Reading mutations in a minibinder for a hemerythrin-like protein

The target is a hemerythrin-like domain-containing protein from Planctomycetia, or possibly one domain of it.

Target sequence: MSPDPSELTFHKIQEQHRRLADLLKRIETLLERRSGPPQEVVQLLGQLGDQLVKHFETEETGGYFTEALLHAPQLVARANALMLQHPKMTQRSRELGGAADPETSPEAWWEQTRERFAAFRAELHEHERAEDGLIQEVYMRDIGSHD

Starting binder: SRELLQKLSDMAENNPDAFKFLEKNIKLLKEAKSFDEFLKNLKESFKKEYGGEFPEEAFEVLKEFFEFVHKVRQ

Structure prediction before any mutation:
């Protein structure tokens, strides 16, 4: 017996969200301490970028939003707009990992990296919140429309 | 895929009456046993409601959507 492909995609996405949350917390902790070799936080920022690429590919190829449109096709423009954010966010995540500048003091480097990470984390949070809001509206609308 | 979602969004923008009709009749897509059956039923229903032909430019994206839905649900 094989599980429903849409169920497998949903489970995979939820697991990816948990891994991303853990990674973001680890990065935030290192940036708050401002201690140790910068290589550790640079390595974690690279891992964040890799995980985001995989996460966005899972959403795009697994049909996460396309499947949702079977319930609420009128939301197609909102779903497309969210998908279009993926390349921009991927590029911005790569910029986090390449922020080192030998002319920058250690203290300035830590502060600049922390600021860029915080801005990116806020953007990712809003993106995920918008995705969750769309999915919630799909299922709330589907329930209501059968009445 | 992101490409299919973008094509569906383009359909909604370029052929809003056709997309709205698809929305209203999404059950035909889900229940059809083949794309030909789906398209026949959709075209008949559209002609009955609007008196014209369902835009042929949309057939390719409809086929992609049908195939996606039925492969995902296998």
């Amino acid at each position: 017996m094989s599980p429903d492909p849409s169920e497998l995609t949903f489970h995979k996405i939820q697991e990816q969200h948990r891994r991303l949350a853990d990674l973001l917390k680890r990065i935030e902790t290192l940036l708050e301490r401002r201690s140790g070799p910068p290589q550790e936080v640079v390595q974690l920022l690279g891992q964040l970028g890799d995980q985001l690429v995989k996460h966005f590919e899972t959403e795009e190829t697994g049909g996460y939003f396309t499947e949702a449109l079977l319930h609420a096709p009128q939301l197609v423009a909102r779903a497309n707009a969210l998908m279009l954010q993926h390349p921009k966010m991927t590029q911005r995540s790569r910029e986090l990992g390449g922020a080192a500048d030998p002319e920058t003091s250690p203290e300035a480097w830590w502060e600049q990296t922390r600021e860029r990470f915080a801005a990116f984390r806020a953007e990712l949070h809003e993106h995920e919140r918008a995705e969750d809001g769309l999915i919630q509206e799909v299922y709330m609308r589907d329930i209501g429309s059968h009445d | 895929s992101r490409e299919l979602l973008q094509k569906l969004s383009d359909m909604a923008e370029n052929n809003p009456d056709a997309f709205k009709f698809l929305e209203k009749n999404i059950k035909l897509l889900k229940e059809a046993k083949s794309f030909d059956e789906f398209l026949k039923n959709l075209k008949e229903s559209f002609k009955k409601e609007y008196g014209g032909e369902f835009p042929e430019e949309a057939f390719e994206v409809l086929k992609e959507f049908f195939e996606f839905v039925h492969k995902v649900r296998q």

The starting design is a helical minibinder of 74 residues. From its first helix, R2 forms a salt bridge with target E60, L5 lies against target L69, A79, N80 and M83, and S9 meets target N80. From the second, F19 and E23 sit around target P73, while I26 and K30 reach target L70. From the fourth, F65, F68 and V69 cover target G63, T66 and L70, and R73 pairs with target E67.

All structures and outcomes here are computed, not measured. Each trial mutates the binder and is compared with the parent, the best design so far, which changes only when a variant beats it.

Trial 1. What does F65Q do in the binder's fourth helix? Result: the predicted effect is negative. The phenylalanine rests on target T66 and L70, whereas the glutamine variant cannot be placed reliably. A polar amide is probably a poor substitute for a ring against this largely nonpolar surface.

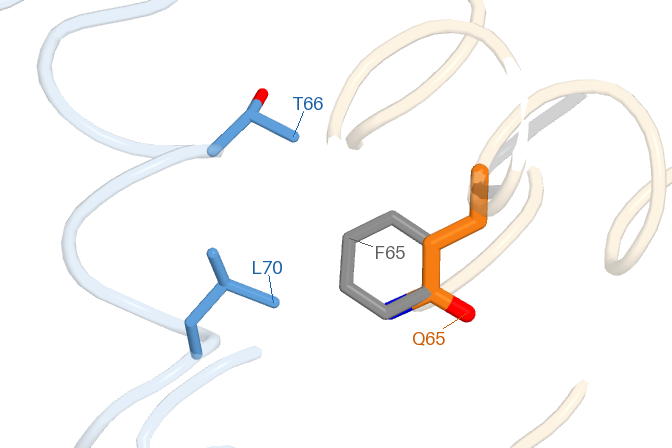
F65Q laid onto the parent's pose near target T66 and L70, with the old side chain gray, the new one orange and target residues blue. Only one of the repeated predictions is pictured each time, with dashes for its possible hydrogen bonds; some don't hold up in repeat predictions, and the text doesn't count them.

Trial 2. How does the pair E23D/F65M fare? Result: it is inferior by the score. Binder E23 normally touches target P73 and Q74, but this variant has no dependable pose. Aspartate shortens the reach and methionine replaces a rigid ring with a flexible chain; either could be responsible.

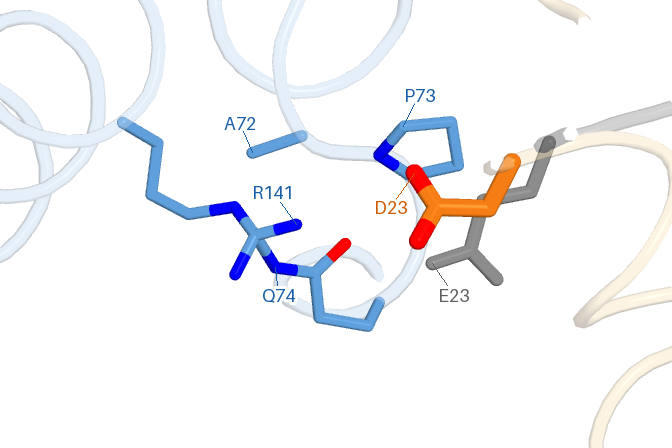
E23D with target A72, P73, Q74 and R141.

Trial 3. What about S9N/L22F, in the first and second helices? Result: the modelled interface improves, and this becomes the parent. Asparagine lies against target N80 as serine did, and binder position 22 makes no steady target contact either way. The contacts do not explain the gain or show which mutation supplies it.

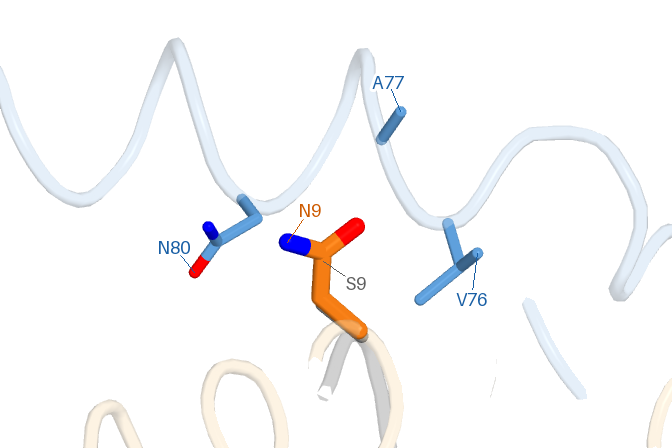
S9N with target V76, A77 and N80.

Trial 4. What follows from R73Q, near the binder's end? Result: the predicted effect is neutral, and the parent stays. Neutral glutamine gives up arginine's salt bridge with target E67 and its contact with target L70, while binder L4 picks up target T66. The bridge seems dispensable, or its loss is offset.

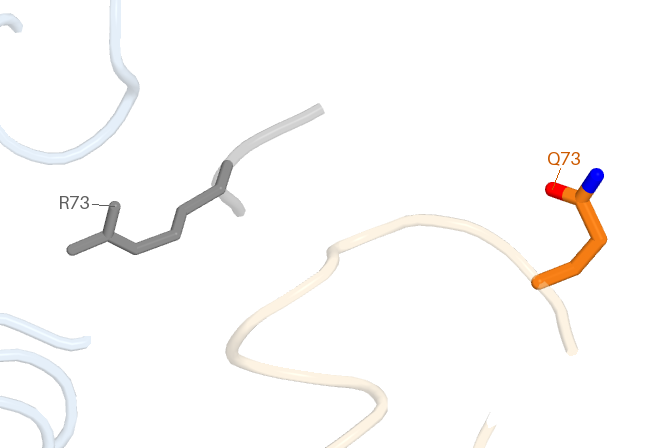
R73Q, with the old binder laid onto the new pose and no target residue close enough to draw.

Trial 5. How does the design respond to L5E/F65D? Result: the pair is predicted to weaken binding greatly. In the parent, binder L5 nestles among target L69, A79, N80 and M83, and binder F65 covers target T66, L69 and L70. The variant finds no convincing placement. Burying carboxylates against such nonpolar patches is likely costly, though their separate shares are unknown.

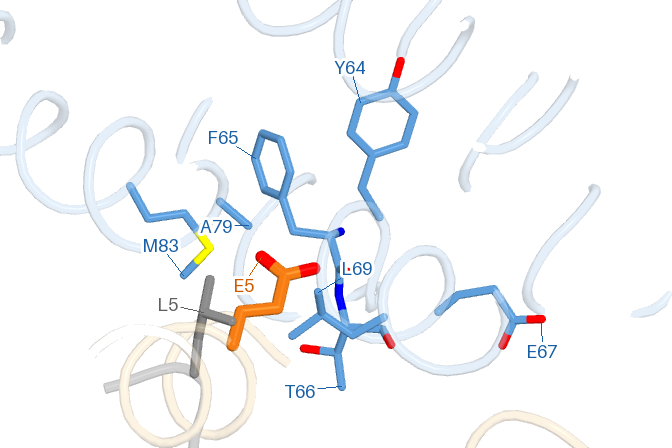
L5E laid onto the parent's pose, with target residues including L69, A79 and M83.

Trial 6. What happens with N9S, which restores the original serine? Result: the modelled interface deteriorates. Serine keeps the contact with target N80 and even adds a hydrogen bond to it, so the contacts offer no explanation. Because binder F22 stays, this does isolate position 9: in this background, asparagine is preferred.

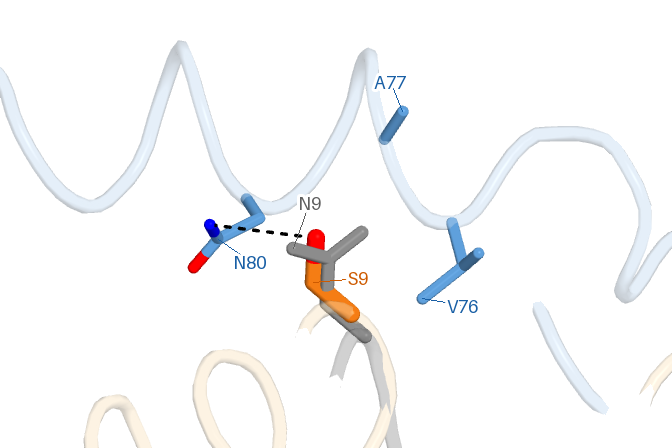
N9S with target V76, A77 and N80.

Trial 7. What is the effect of F19M, in the second helix? Result: the variant is inferior by the score. Phenylalanine spans target P73 and V76, but methionine keeps only P73, and binder R2 loses its packing against target E60. Aromatic faces stack well on proline, and a narrow chain probably covers this patch less fully.

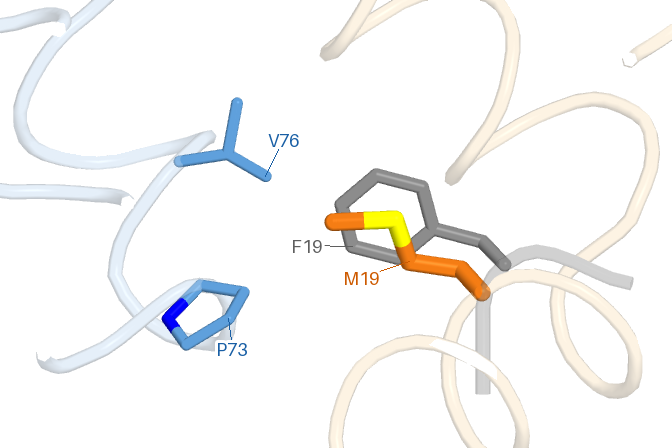
F19M with target P73 and V76.

Trial 8. And S1K, at the binder's first residue? Result: it is predicted to weaken binding. The backbone hydrogen bond from serine to the backbone of target E60 disappears, and lysine only grazes target E60 and M83. Binder L5 gains contact with target F65, evidently not enough. A positive charge near a glutamate does not guarantee a salt bridge.

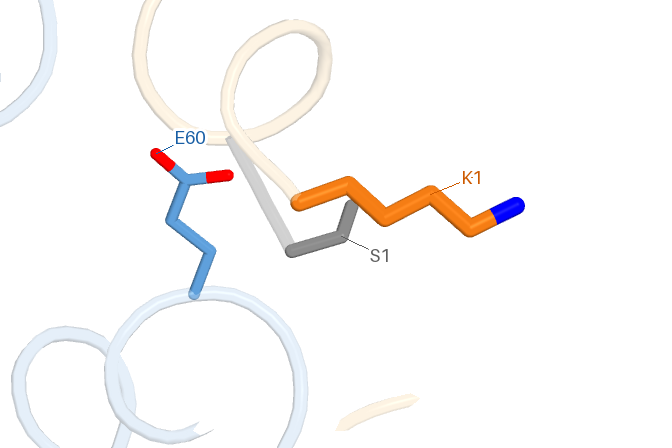
S1K with target E60.

Trial 9. How does L8V fare in the first helix? Result: the predicted effect is negative. Leucine only brushes target L69 and V76, while valine makes a firmer contact with V76, so the contacts do not account for the loss. Valine, branched close to the backbone, may suit the helix less well.

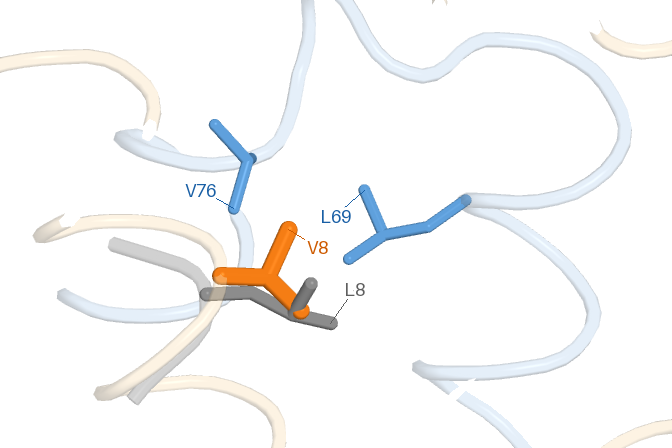
L8V with target L69 and V76.

Trial 10. What does F19A do? Result: the modelled interface deteriorates sharply. With the ring that covers target P73 and V76 cut back to a methyl group, the binder's position becomes uncertain. Alanine does more harm than methionine, suggesting that this patch needs substantial cover.

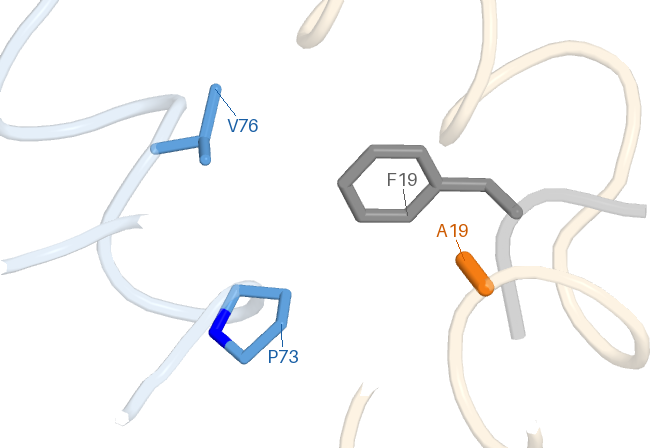
F19A with target P73 and V76.

Trial 11. What comes of E23P, in the second helix? Result: it is inferior by the score. Proline keeps target P73 but loses Q74, and binder K30 comes away from target L70. Proline lacks the backbone hydrogen that helices use for bonding, so it may distort this stretch.

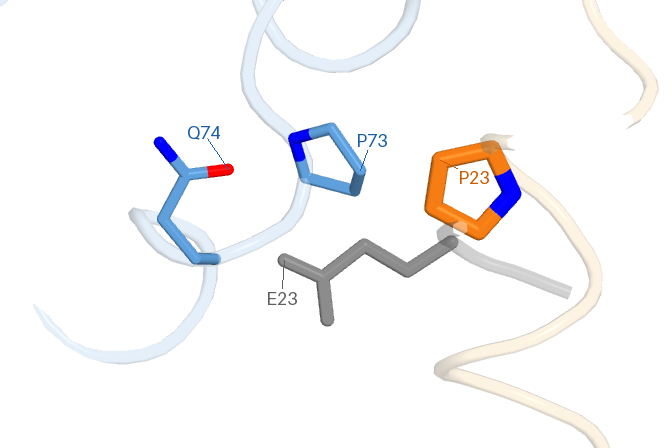
E23P with target P73 and Q74.

Trial 12. How does F19I compare with the parent? Result: the predicted effect is strongly negative. The parent's hold on target P73 and V76 gives way to an unreliable pose. Isoleucine is hydrophobic, as are methionine and alanine, so the inference is that the ring's size and flat shape matter too.

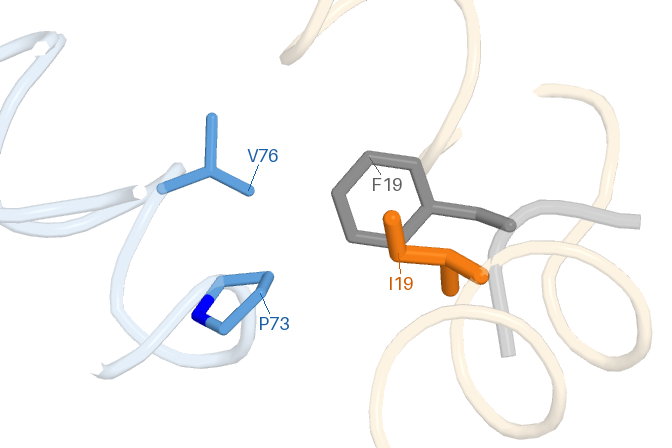
F19I with target P73 and V76.

Trial 13. What about V69A, in the fourth helix? Result: it is predicted to strengthen binding and joins the parent. Alanine still touches target L70. Binder L4 gains target T66 and binder F68 gains target E67, while binder S1 loses its backbone hydrogen bond, I26 its packing on target L70, and R73 its salt bridge. The smaller, helix-friendly residue may let the binder settle differently, but these exchanges give no clear cause.

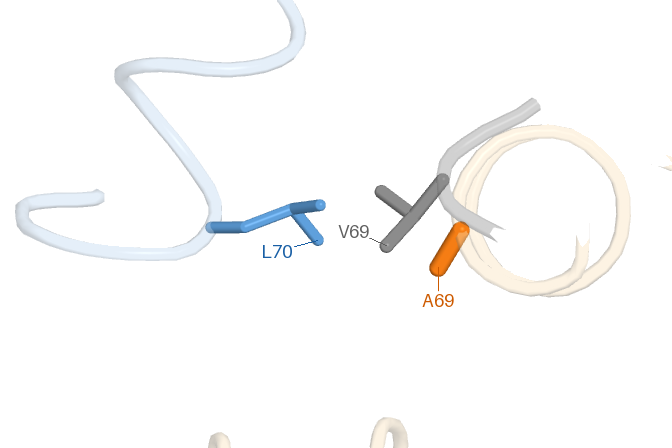
V69A with target L70.

Trial 14. What follows from F65S? Result: the variant is far inferior by the score. Binder F65 covers target T66, L69 and L70, and with serine no trustworthy complex emerges. As with glutamine, a polar replacement fares poorly, and this small one probably also leaves a gap.

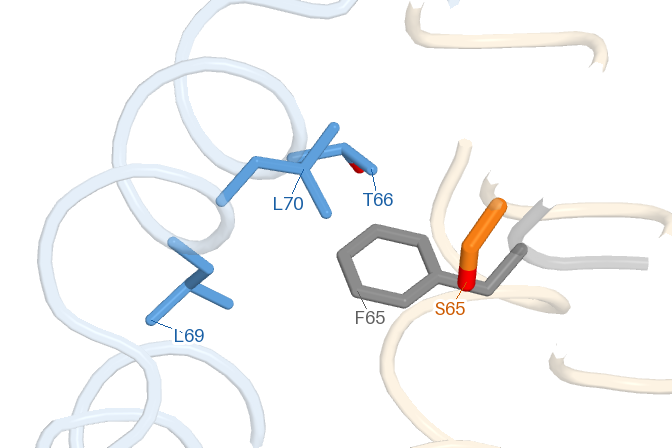
F65S with target T66, L69 and L70.

Trial 15. How does L8V behave in the parent that carries A69? Result: the modelled interface deteriorates. Valine again trades leucine's glancing touch on target L69 and V76 for closer contact with V76. The preference for leucine thus holds in both backgrounds, still unexplained by contacts.

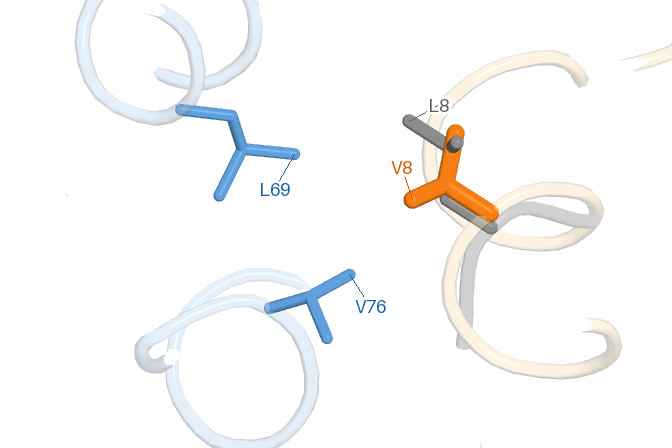
L8V with target L69 and V76.

Trial 16. And L8W at the same position? Result: it is predicted to weaken binding severely. Leucine only skims target L69 and V76, yet tryptophan leaves the pose in doubt. The bulky rings may not fit, and since smaller valine also loses, this site seems to suit leucine's shape.

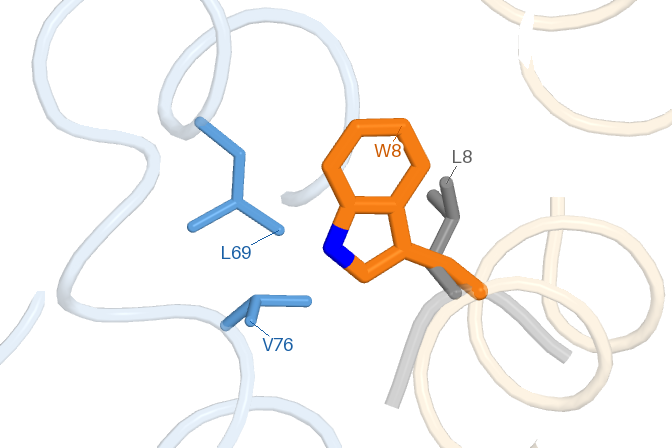
L8W with target L69 and V76.

Trial 17. What does Q6N/E23M do across the first two helices? Result: the predicted effect is heavily negative. In the parent, binder Q6 lightly touches target N80 and L84, and binder E23 meets target P73 and Q74. The variant cannot be positioned with assurance. The shortened amide, the lost charge or both could be to blame.

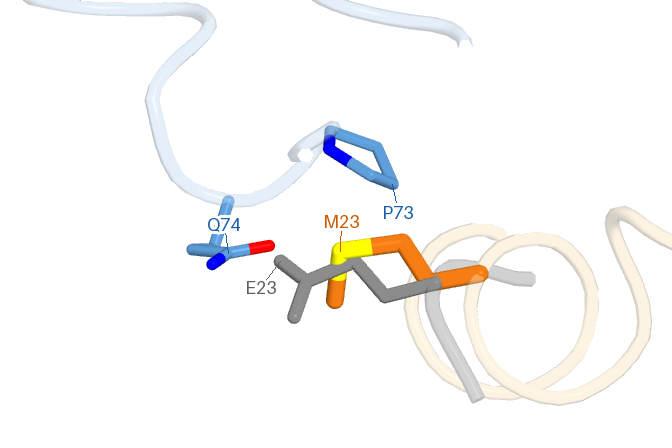
E23M with target P73 and Q74.

Trial 18. How does N9T/E23Y fare? Result: the modelled interface deteriorates greatly. Threonine still meets target N80, tyrosine still meets target P73 and Q74, and binder Q6 gains a hydrogen bond to N80. Nothing in these contacts explains the drop, and neither mutation can be singled out.

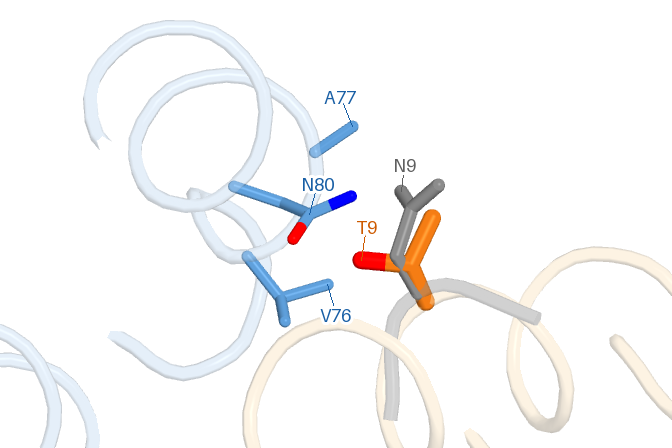
N9T with target V76, A77 and N80.

Trial 19. What happens with E53K, in a binder loop? Result: the variant is superior by the score and becomes the parent. Neither residue contacts the target steadily. Elsewhere, binder L8 gains target V76, F22 gains target P73 and I26 regains target L70, while binder L4, E23 and F68 lose target T66, Q74 and G63 respectively. The charge reversal presumably acts indirectly, perhaps through the binder's fold.

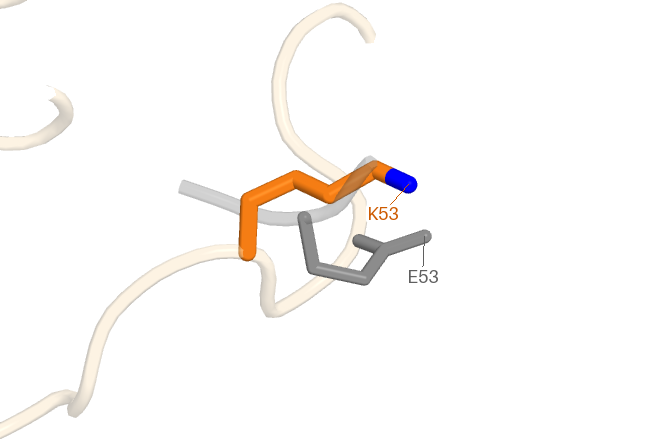
E53K, with no target residue close enough to draw.

The best design carries S9N/L22F/E53K/V69A. It is far superior to the start by the score, and its interface is predicted with confidence.

Final binder: SRELLQKLNDMAENNPDAFKFFEKNIKLLKEAKSFDEFLKNLKESFKKEYGGKFPEEAFEVLKEFFEFAHKVRQ

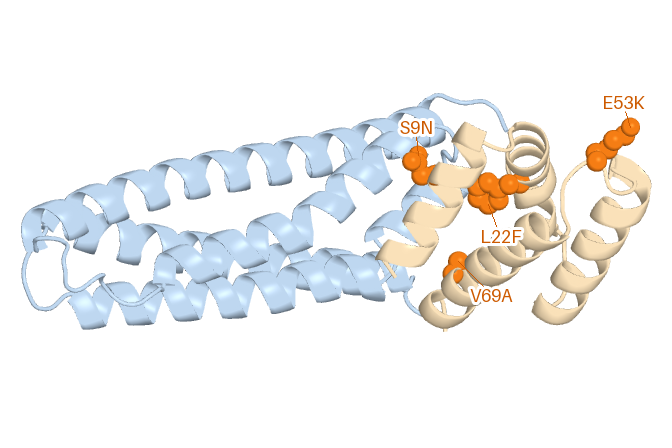
The final complex, with the target pale blue, the binder pale orange and side chains that differ from the start as orange spheres.

What does this target want? The predictions favor nonpolar cover of its helical surface, with phenylalanine at binder 19 over target P73 and V76, and at binder 65 over target T66 and L70. In the final model, binder I26, L29 and F66 also gather around target L70, and F22 joins the cover of target P73. Binder L5 fills the patch around target L69, A79 and M83, although it is never mutated alone.

Around these, the predictions favor leucine at binder 8, asparagine at 9 facing target N80, small alanine at 69, serine over lysine at 1, and lysine over glutamate at 53. Glutamate remains the choice at binder 23, though only proline is tested there alone. Binder R2 and R73 form salt bridges with target E60 and E67 in the final model, but the latter appears optional.

The predictions disfavor polar residues at binder 65, aliphatic stand-ins for the ring at 19, valine or tryptophan at 8, and proline at 23. They also caution against judging a mutation by an added contact or hydrogen bond, since several variants gain one and still fall behind.